# A helical minibinder against a META domain

Our target was a META domain-containing protein from a Methanomassiliicoccales archaeon, with this sequence: MNSNKSSLPVIDRIWSLEEMVLGKRTLKAEKGLFTLFLEVDGNARMRVDCNRAHGSYRLRKDSLSFGPLAATRAYCGGESLHDHFLQLIEATHSYKIQGDRLTLISLDGMLIFSPLG

The starting design was an 88-residue minibinder: DEEFDFTEKERKELERIFEKAERYVRNAKRGRASVDSPEGQELKRELVSFLDSLVNDSASKASQAIAFLRKRGGEEFMSHLRKLMKSQ

Predicted complex (target, then binder):
């Protein structure tokens, strides 16, 4: 059993949003409500509260970015982080992984994930 | 305005990056720099590296650095930086 990695692989893993950082605000997310899965074929799939989204992604040495997203359009409620999540995904330019924590970085804010399961 | 949780070293680096970013934006508006120019590429690399180092401490600190840049530079300035950061 190989267990010598210091950080988990980013692709082919279900990531669950734990926190969203917007300016000075840190907003917690319910486990499993917002998820990200980067398929090996270059397609990203997401749960976005009551909706589902998908689109292409590009992963390079120090960068991660997403192409245009196609999403279902149900209304998830006024308190939902739905719109903020999509905004931050679309703005993402880089990422950092530290152990089992994945942080997506943009000039609009940060999304912090942990593995689901 | 508001207190930020930066060390002296981080504060100096943030000020230096802001000055470099402001110069880039001025040059880009005059057609003397672009996302593909040496100046643009250097700024992108430095900003990515700086934000990455701040995320080592916390995502909140990195987000505060972004807020600093937005407050000082304004939305047009940030629009140029977003275009730079999304470039390949």
């Amino acid at each position: 059993m190989n267990s010598n990695k210091s950080s988990l692989p980013v692709i082919d893993r279900i990531w669950s949003l734990e926190e969203m950082v917007l300016g000075k605000r840190t907003l917690k997310a319910e486990k499993g409500l917002f998820t990200l899965f980067l398929e090996v074929d270059g397609n990203a799939r997401m749960r976005v509260d009551c909706n589902r989204a998908h689109g292409s992604y590009r992963l390079r040495k120090d960068s991660l970015s997403f192409g245009p997203l196609a999403a279902t359009r149900a209304y998830c409620g006024g308190e939902s982080l739905h719109d903020h999540f999509l905004q931050l995904i679309e703005a993402t330019h880089s990422y950092k992984i530290q152990g089992d924590r994945l942080t997506l970085i943009s000039l609009d804010g940060m999304l912090i994930f942990s593995p689901l399961g | 305005d508001e207190e930020f949780d930066f060390t002296e070293k981080e504060r100096k680096e943030l000020e230096r990056i802001f000055e470099k970013a402001e110069r880039y934006v001025r040059n880009a508006k005059r057609g003397r720099a672009s996302v593909d120019s040496p100046e643009g590429q250097e700024l992108k690399r430095e900003l990515v590296s700086f934000l990455d180092s701040l995320v080592n401490d916390s995502a909140s600190k990195a987000s505060q650095a972004i807020a600093f840049l937005r407050k000082r530079g304004g939305e047009e300035f940030m629009s140029h930086l977003r275009k730079l950061m999304k470039s390949q």

The binder's helix 2 lay across target strands bearing K96, Q98, T103 and I105. Helix 3 reached the target's G23, M110 and I112, and joined helix 4 around a target loop carrying L107 and D108. Every structure and outcome I'll describe was computed, and none was measured.

## The strands and the L107 loop

Let's begin with V55→I and L81→I. The binder's V55 rested against target K96, T103 and I105, while its L81 grazed L107. This variant was predicted to be a far worse binder than the running best, our starting design. I81 reached L107, but I55 traded T103 for M110, and the binder's A59 lost M110. Crowding at 55 may have been responsible, though I can't separate the two substitutions.

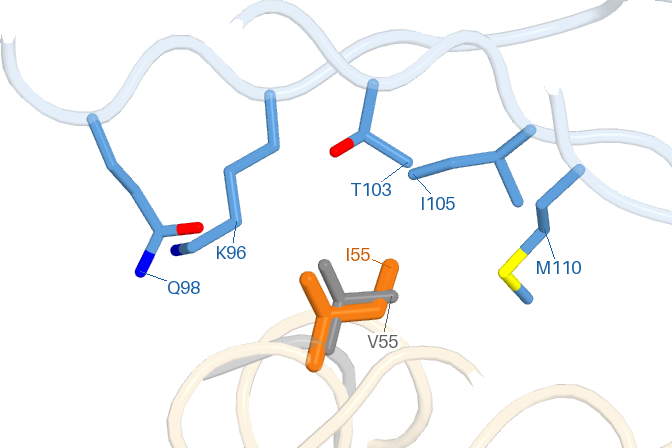
V55→I near target K96, T103, I105 and M110, with the old side chain gray, the new one orange and target residues blue. Throughout, dashed lines are the polar contacts of just the one model drawn; some don't hold up in repeat predictions, and the text doesn't count them.

Next came R70→N and R82→L. The binder's R70 hydrogen-bonded to the backbone of target L107, and its R82 lay against L107 while forming a salt bridge with D108. The computed outcome was a large loss. L82 kept only the L107 contact, and N70 made no lasting contact. Asparagine was probably too short to reach the backbone, but its share of the loss is unknown.

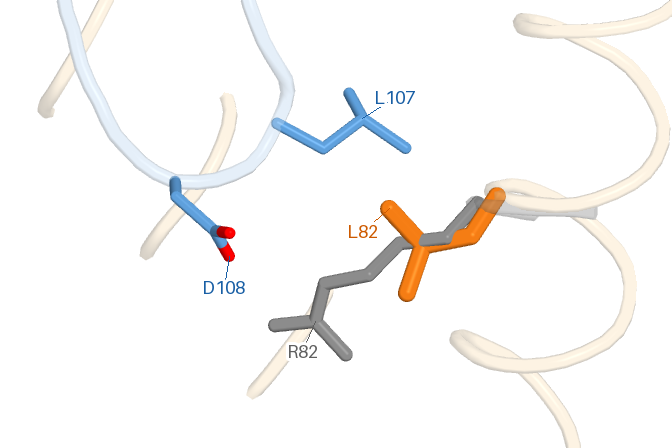
R82→L beside target L107 and D108.

Then we had A62→N, where the binder's alanine brushed target M110, with M85→I, where its methionine covered H93 and L107. Together they yielded a much looser binder in the model. N62 pressed against M110 and I85 kept both partners, while binder D52 moved from target K96 to H93 and S94. A polar amide beside methionine or a branched side chain at 85 could each have disturbed the fit.

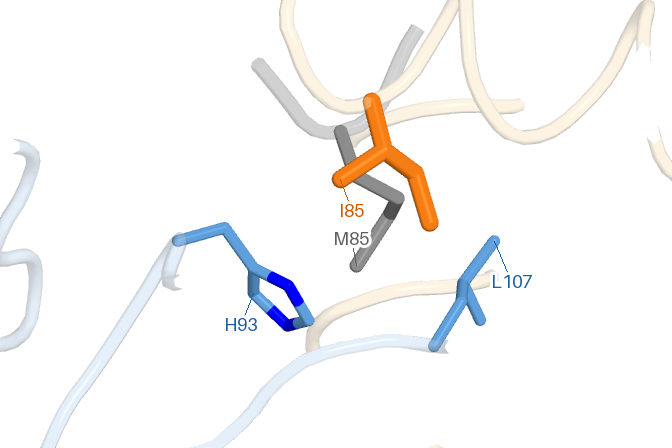
M85→I beside target H93 and L107.

I66→W replaced a helix 3 side chain that leaned on target L107. The variant was predicted to bind worse than the running best. Tryptophan touched L107 and hydrogen-bonded to H93, and new contacts appeared elsewhere, but the binder's M85 lost L107. I suspect the large ring intruded on its neighbor's space.

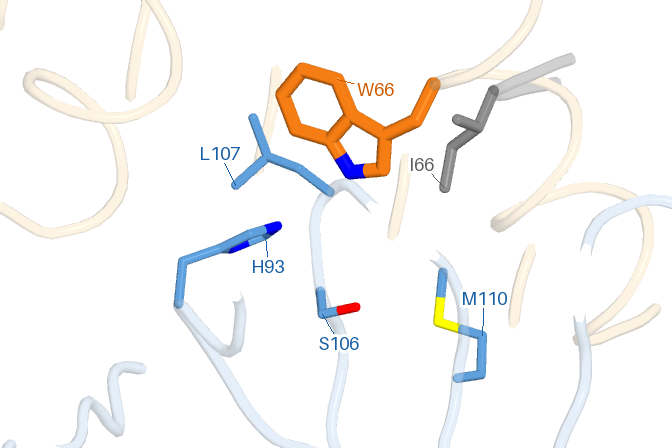
I66→W among target H93, S106, L107 and M110.

## The binder's tail and central helices

At the binder's C-terminus, Q88→E changed a residue that only skimmed target R58 and S65. The predicted result was a wash. Glutamate formed a salt bridge with R58, but such a pair at a chain end may pay little when water competes for both charges.

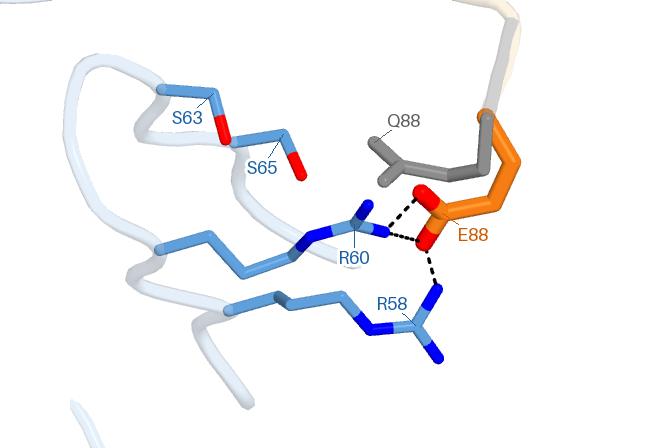
Q88→E near target R58 and S65.

V55→H took us back to the valine seated on target K96, T103 and I105. It yielded a far looser binder in the prediction. Histidine reached M110 but lost I105, and once again the binder's A59 came away from M110. With a single substitution we can be more specific: this spot appeared to suit a compact nonpolar side chain better than a larger polar ring.

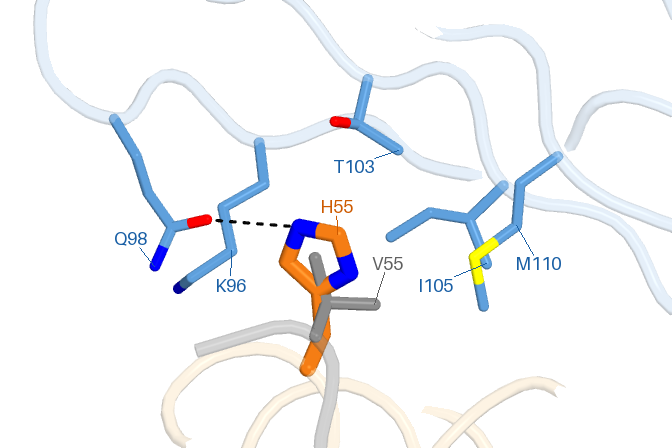
V55→H among target K96, T103, I105 and M110.

Next door, N56→G removed a binder side chain that hydrogen-bonded to target K96 and Q98. This variant was predicted to be a better binder, and it became the running best. Glycine bonded to Q98 through its backbone. Perhaps shedding the side chain let the end of helix 2 settle more comfortably against the strands.

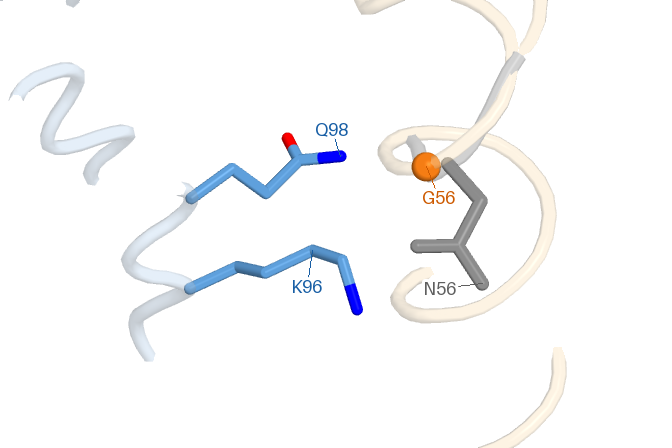
N56→G beside target K96 and Q98.

With G56 carried forward, S63→A removed the binder's hydrogen bond to the backbone of target G23. The computed outcome was about even, so serine stayed. Alanine still sat against G23, suggesting that a small side chain sufficed there.

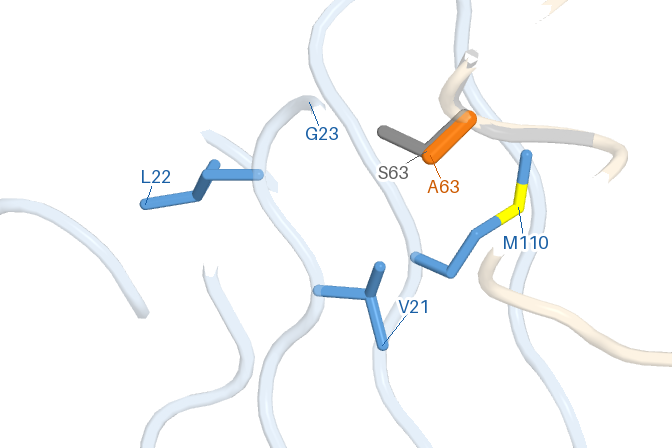
S63→A near target V21, G23 and M110.

## Helix 4 and the neighboring strands

Now consider L51→H with R82→E. The binder's L51 rested on target I105, and R82 still engaged L107 and D108. The pair yielded a much weaker predicted binder. The model could not place it reliably, so I have no new contacts to describe. A polar ring beside I105 or a negative charge near D108 could each be unfavorable, but both ideas are conjecture.

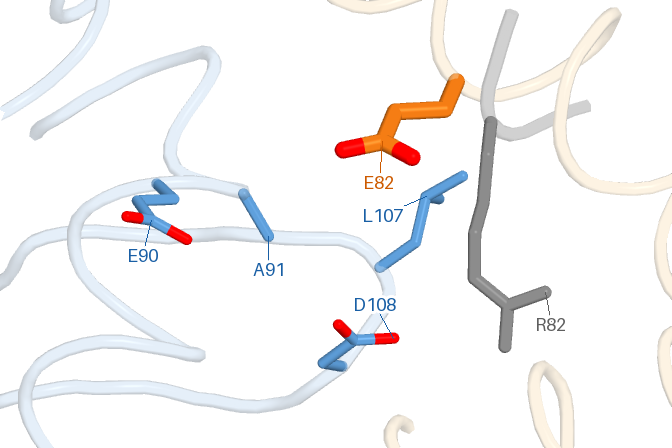
R82→E with target E90, A91, L107 and D108.

Q88→N shortened the binder's terminal glutamine, which by now hydrogen-bonded to target R58. The variant was predicted to be about as good as the running best and was set aside. Asparagine held no persistent contact, so neither adding a salt bridge nor losing this bond had mattered much.

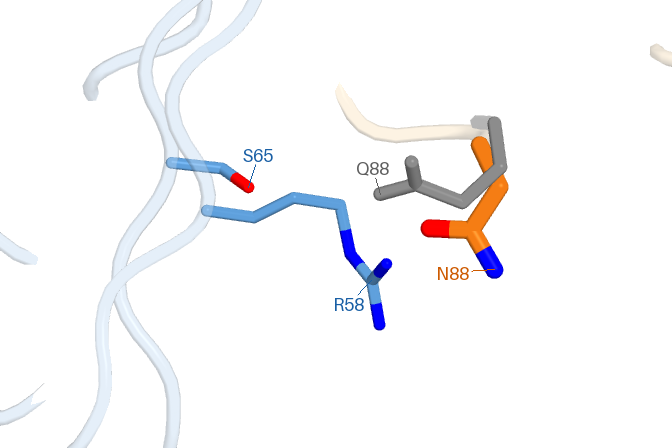
Q88→N near target R58 and S65.

R82→S, on its own, replaced the binder arginine that met target L107 and D108. The modelled outcome was a wash, and arginine remained. Serine scarcely reached L107 and made no salt bridge. That bridge therefore seemed dispensable, which points toward R70→N in the earlier pair, though leucine or glutamate at 82 could have done harm of its own.

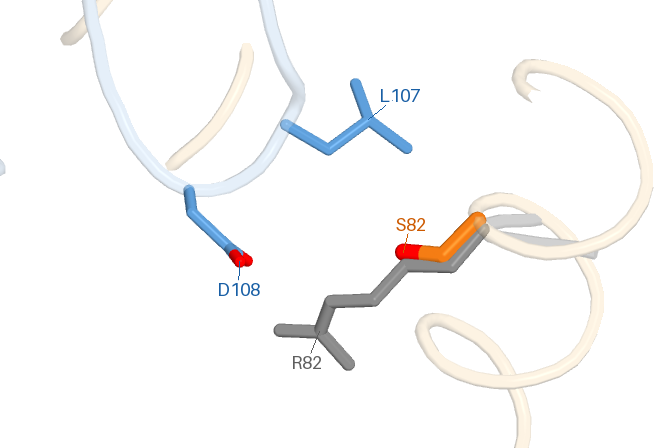
R82→S beside target L107 and D108.

L47→F and A59→L enlarged two binder residues, the first just grazing target L107 and the second tucked against M110 and I112. They yielded a far looser binder in the calculation. F47 now lay against L107, and L59 kept both partners. The contacts don't explain this loss, although either side chain may have been too bulky.

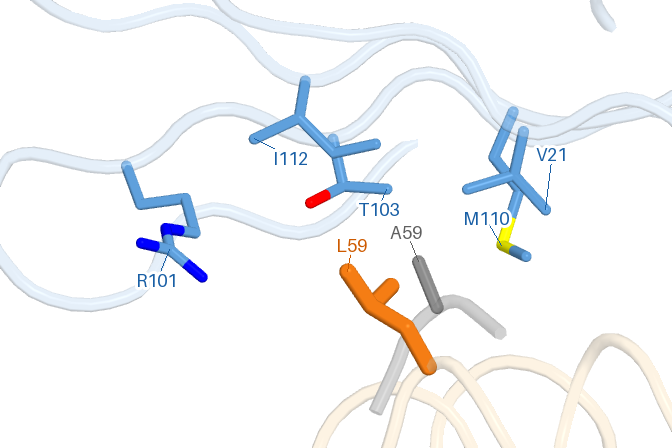
A59→L among target V21, T103, M110 and I112.

## Around helix 2

E3→N came with D52→Q. The binder's E3 had no regular partner on the target, while its D52 lay against K96 and formed a salt bridge with it. This variant was predicted to bind better and became the running best, with both substitutions carried forward. N3 stayed clear of the target, and Q52 hydrogen-bonded to the backbone of target Y95. A longer, neutral amide may suit that backbone, and removing two negative charges may also have helped, but neither substitution was tested alone.

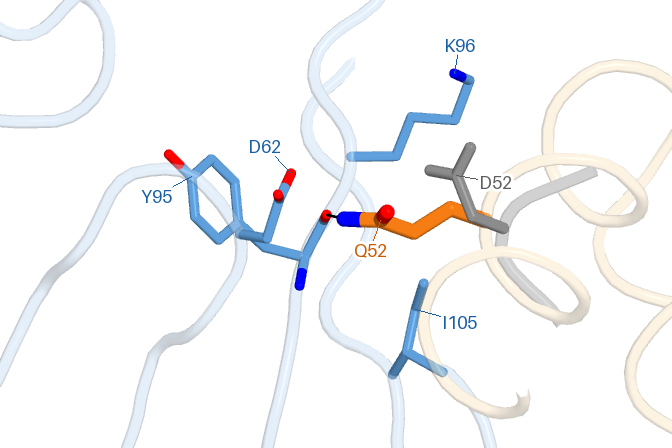
D52→Q near target D62, Y95 and K96.

Q52→M then replaced that glutamine, alongside K86→A, where the binder's lysine bonded to the backbone of target E90 and touched A91. The predicted outcome was a loss. M52 lay against target D62, and A86 made no sustained contact. Both backbone hydrogen bonds were gone, and either could have mattered.

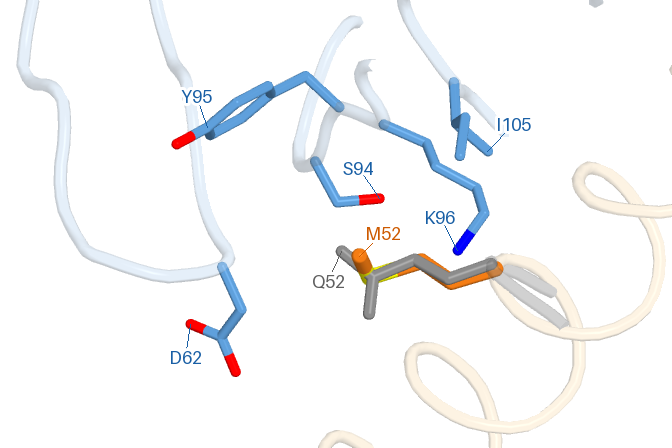
Q52→M near target D62, Y95 and K96.

S34→T changed a binder loop residue that stood apart from the target. It yielded a binder predicted to match the running best and was not adopted. Threonine also stayed away, so there was presumably little for its extra methyl group to affect.

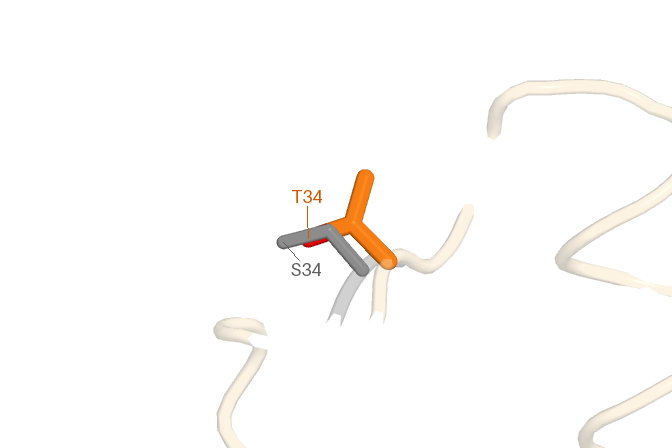
S34→T, with no target residue close enough to be drawn.

V48→H replaced a helix 2 valine that touched target S94. The variant was expected to bind about as well as the running best, and valine stayed. Histidine hydrogen-bonded to target D62, while the binder's L51 lost I105 and its V55 gained M110. These changes may have offset one another.

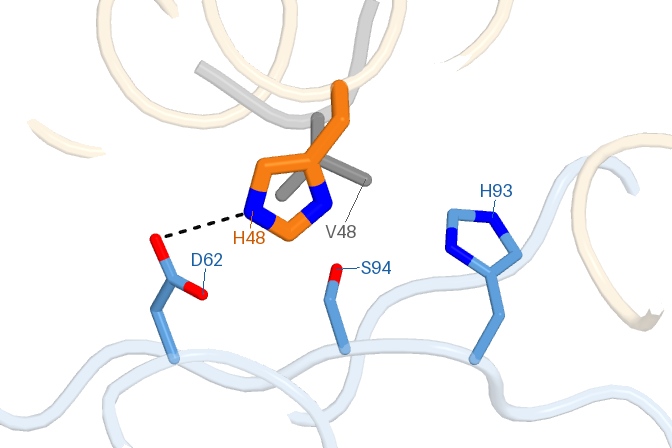
V48→H near target D62, H93 and S94.

G56→P changed the binder glycine whose backbone bonded to target Q98. The computed outcome was a loss. Proline lay against K96 and Q98, but the hydrogen bond disappeared. Its ring restricts the backbone and removes the amide hydrogen, so it probably could not sit as glycine did.

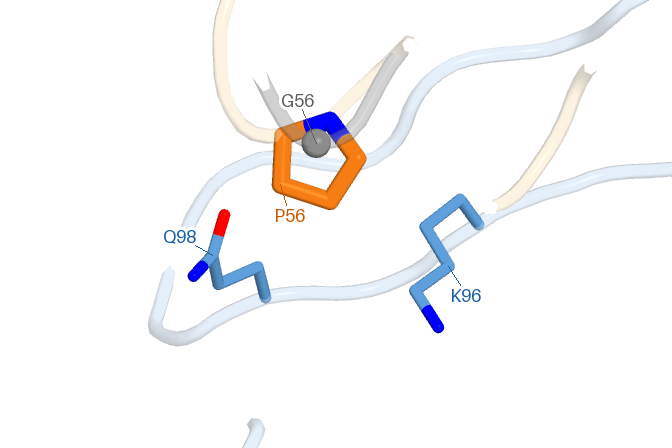
G56→P beside target K96 and Q98.

## Along helix 3

S63→A came up again, now in the binder carrying N3 and Q52, where serine still bonded to the backbone of target G23. It yielded an equivalent binder in the prediction and was not kept. Alanine only brushed target V21, G23 and M110, again suggesting that the hydroxyl contributed little.

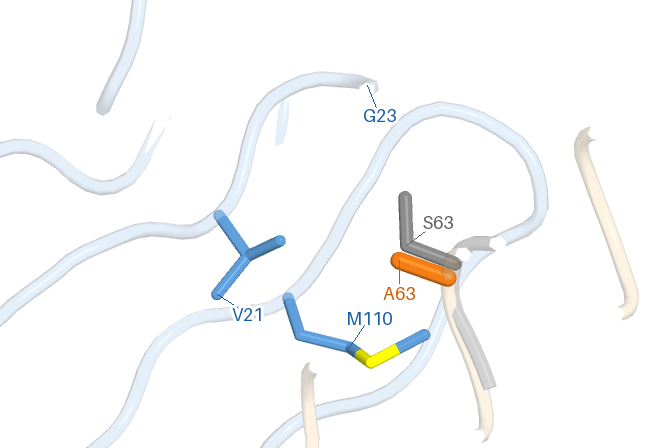
S63→A near target V21, G23 and M110.

I66→A trimmed the binder isoleucine resting on target L107. This variant was predicted to be as good as the running best, so isoleucine remained. Alanine still touched L107, and the binder's L81 joined it while R82 drew away. Neighbors could apparently adjust to a smaller residue here more easily than to tryptophan.

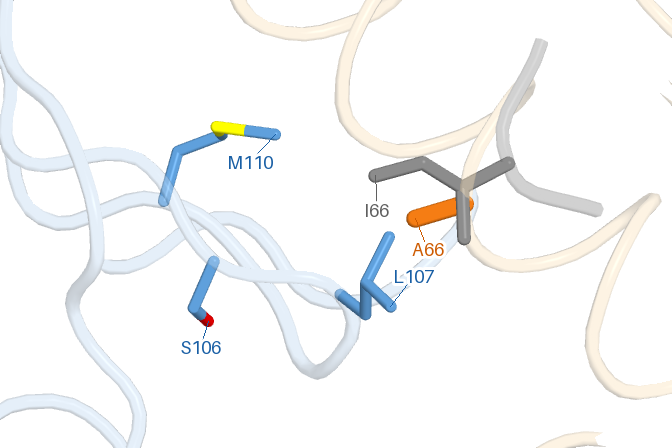
I66→A near target S106, L107 and M110.

## What this target wants

The best design overall carried E3→N, D52→Q and N56→G. It was predicted to bind far better than the start, with a confidently modelled interface.

Its sequence was: DENFDFTEKERKELERIFEKAERYVRNAKRGRASVDSPEGQELKRELVSFLQSLVGDSASKASQAIAFLRKRGGEEFMSHLRKLMKSQ

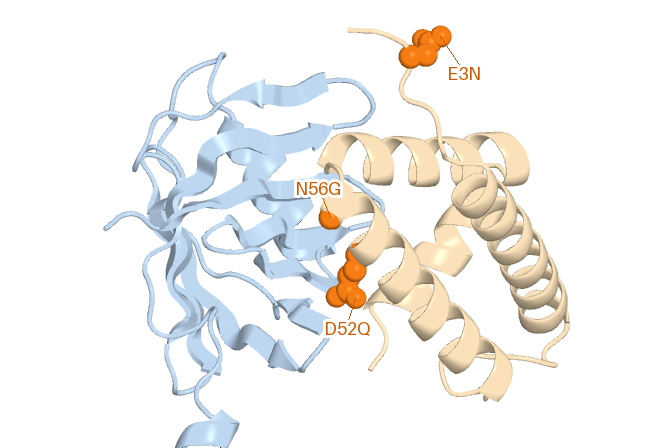
The final complex, with the target pale blue, the binder pale orange and side chains that differ from the start as orange spheres.

So what did the predictions favor? Against the target's strands, they favored compact nonpolar residues: binder V55 on K96, T103 and I105, L51 on I105, and A59 on M110 and I112. The evidence was clearest for V55, since 51 and 59 changed only in pairs. Nearby, they favored glycine at binder position 56, bonding to target Q98, and glutamine at 52, reaching the backbone of Y95, though that gain was shared with E3→N.

Around target L107, the best design kept binder I66, M78, R82 and M85, with long side chains at R70 and K86 reaching the backbones of target L107 and E90. Of these, 66 and 82 tolerated small replacements, M78 went untested, and the others changed only in pairs, so keeping them is the cautious choice. Binder positions 34, 48, 63 and 88 accepted the substitutions tried.

The predictions argued against a larger side chain at binder position 55, tryptophan at 66 and proline at 56, and less certainly against bulk at 47 or 59. They gave little reward for an added salt bridge or hydrogen bond at the rim, and appeared to favor a close, uncrowded fit with hydrogen bonds to the target's backbone.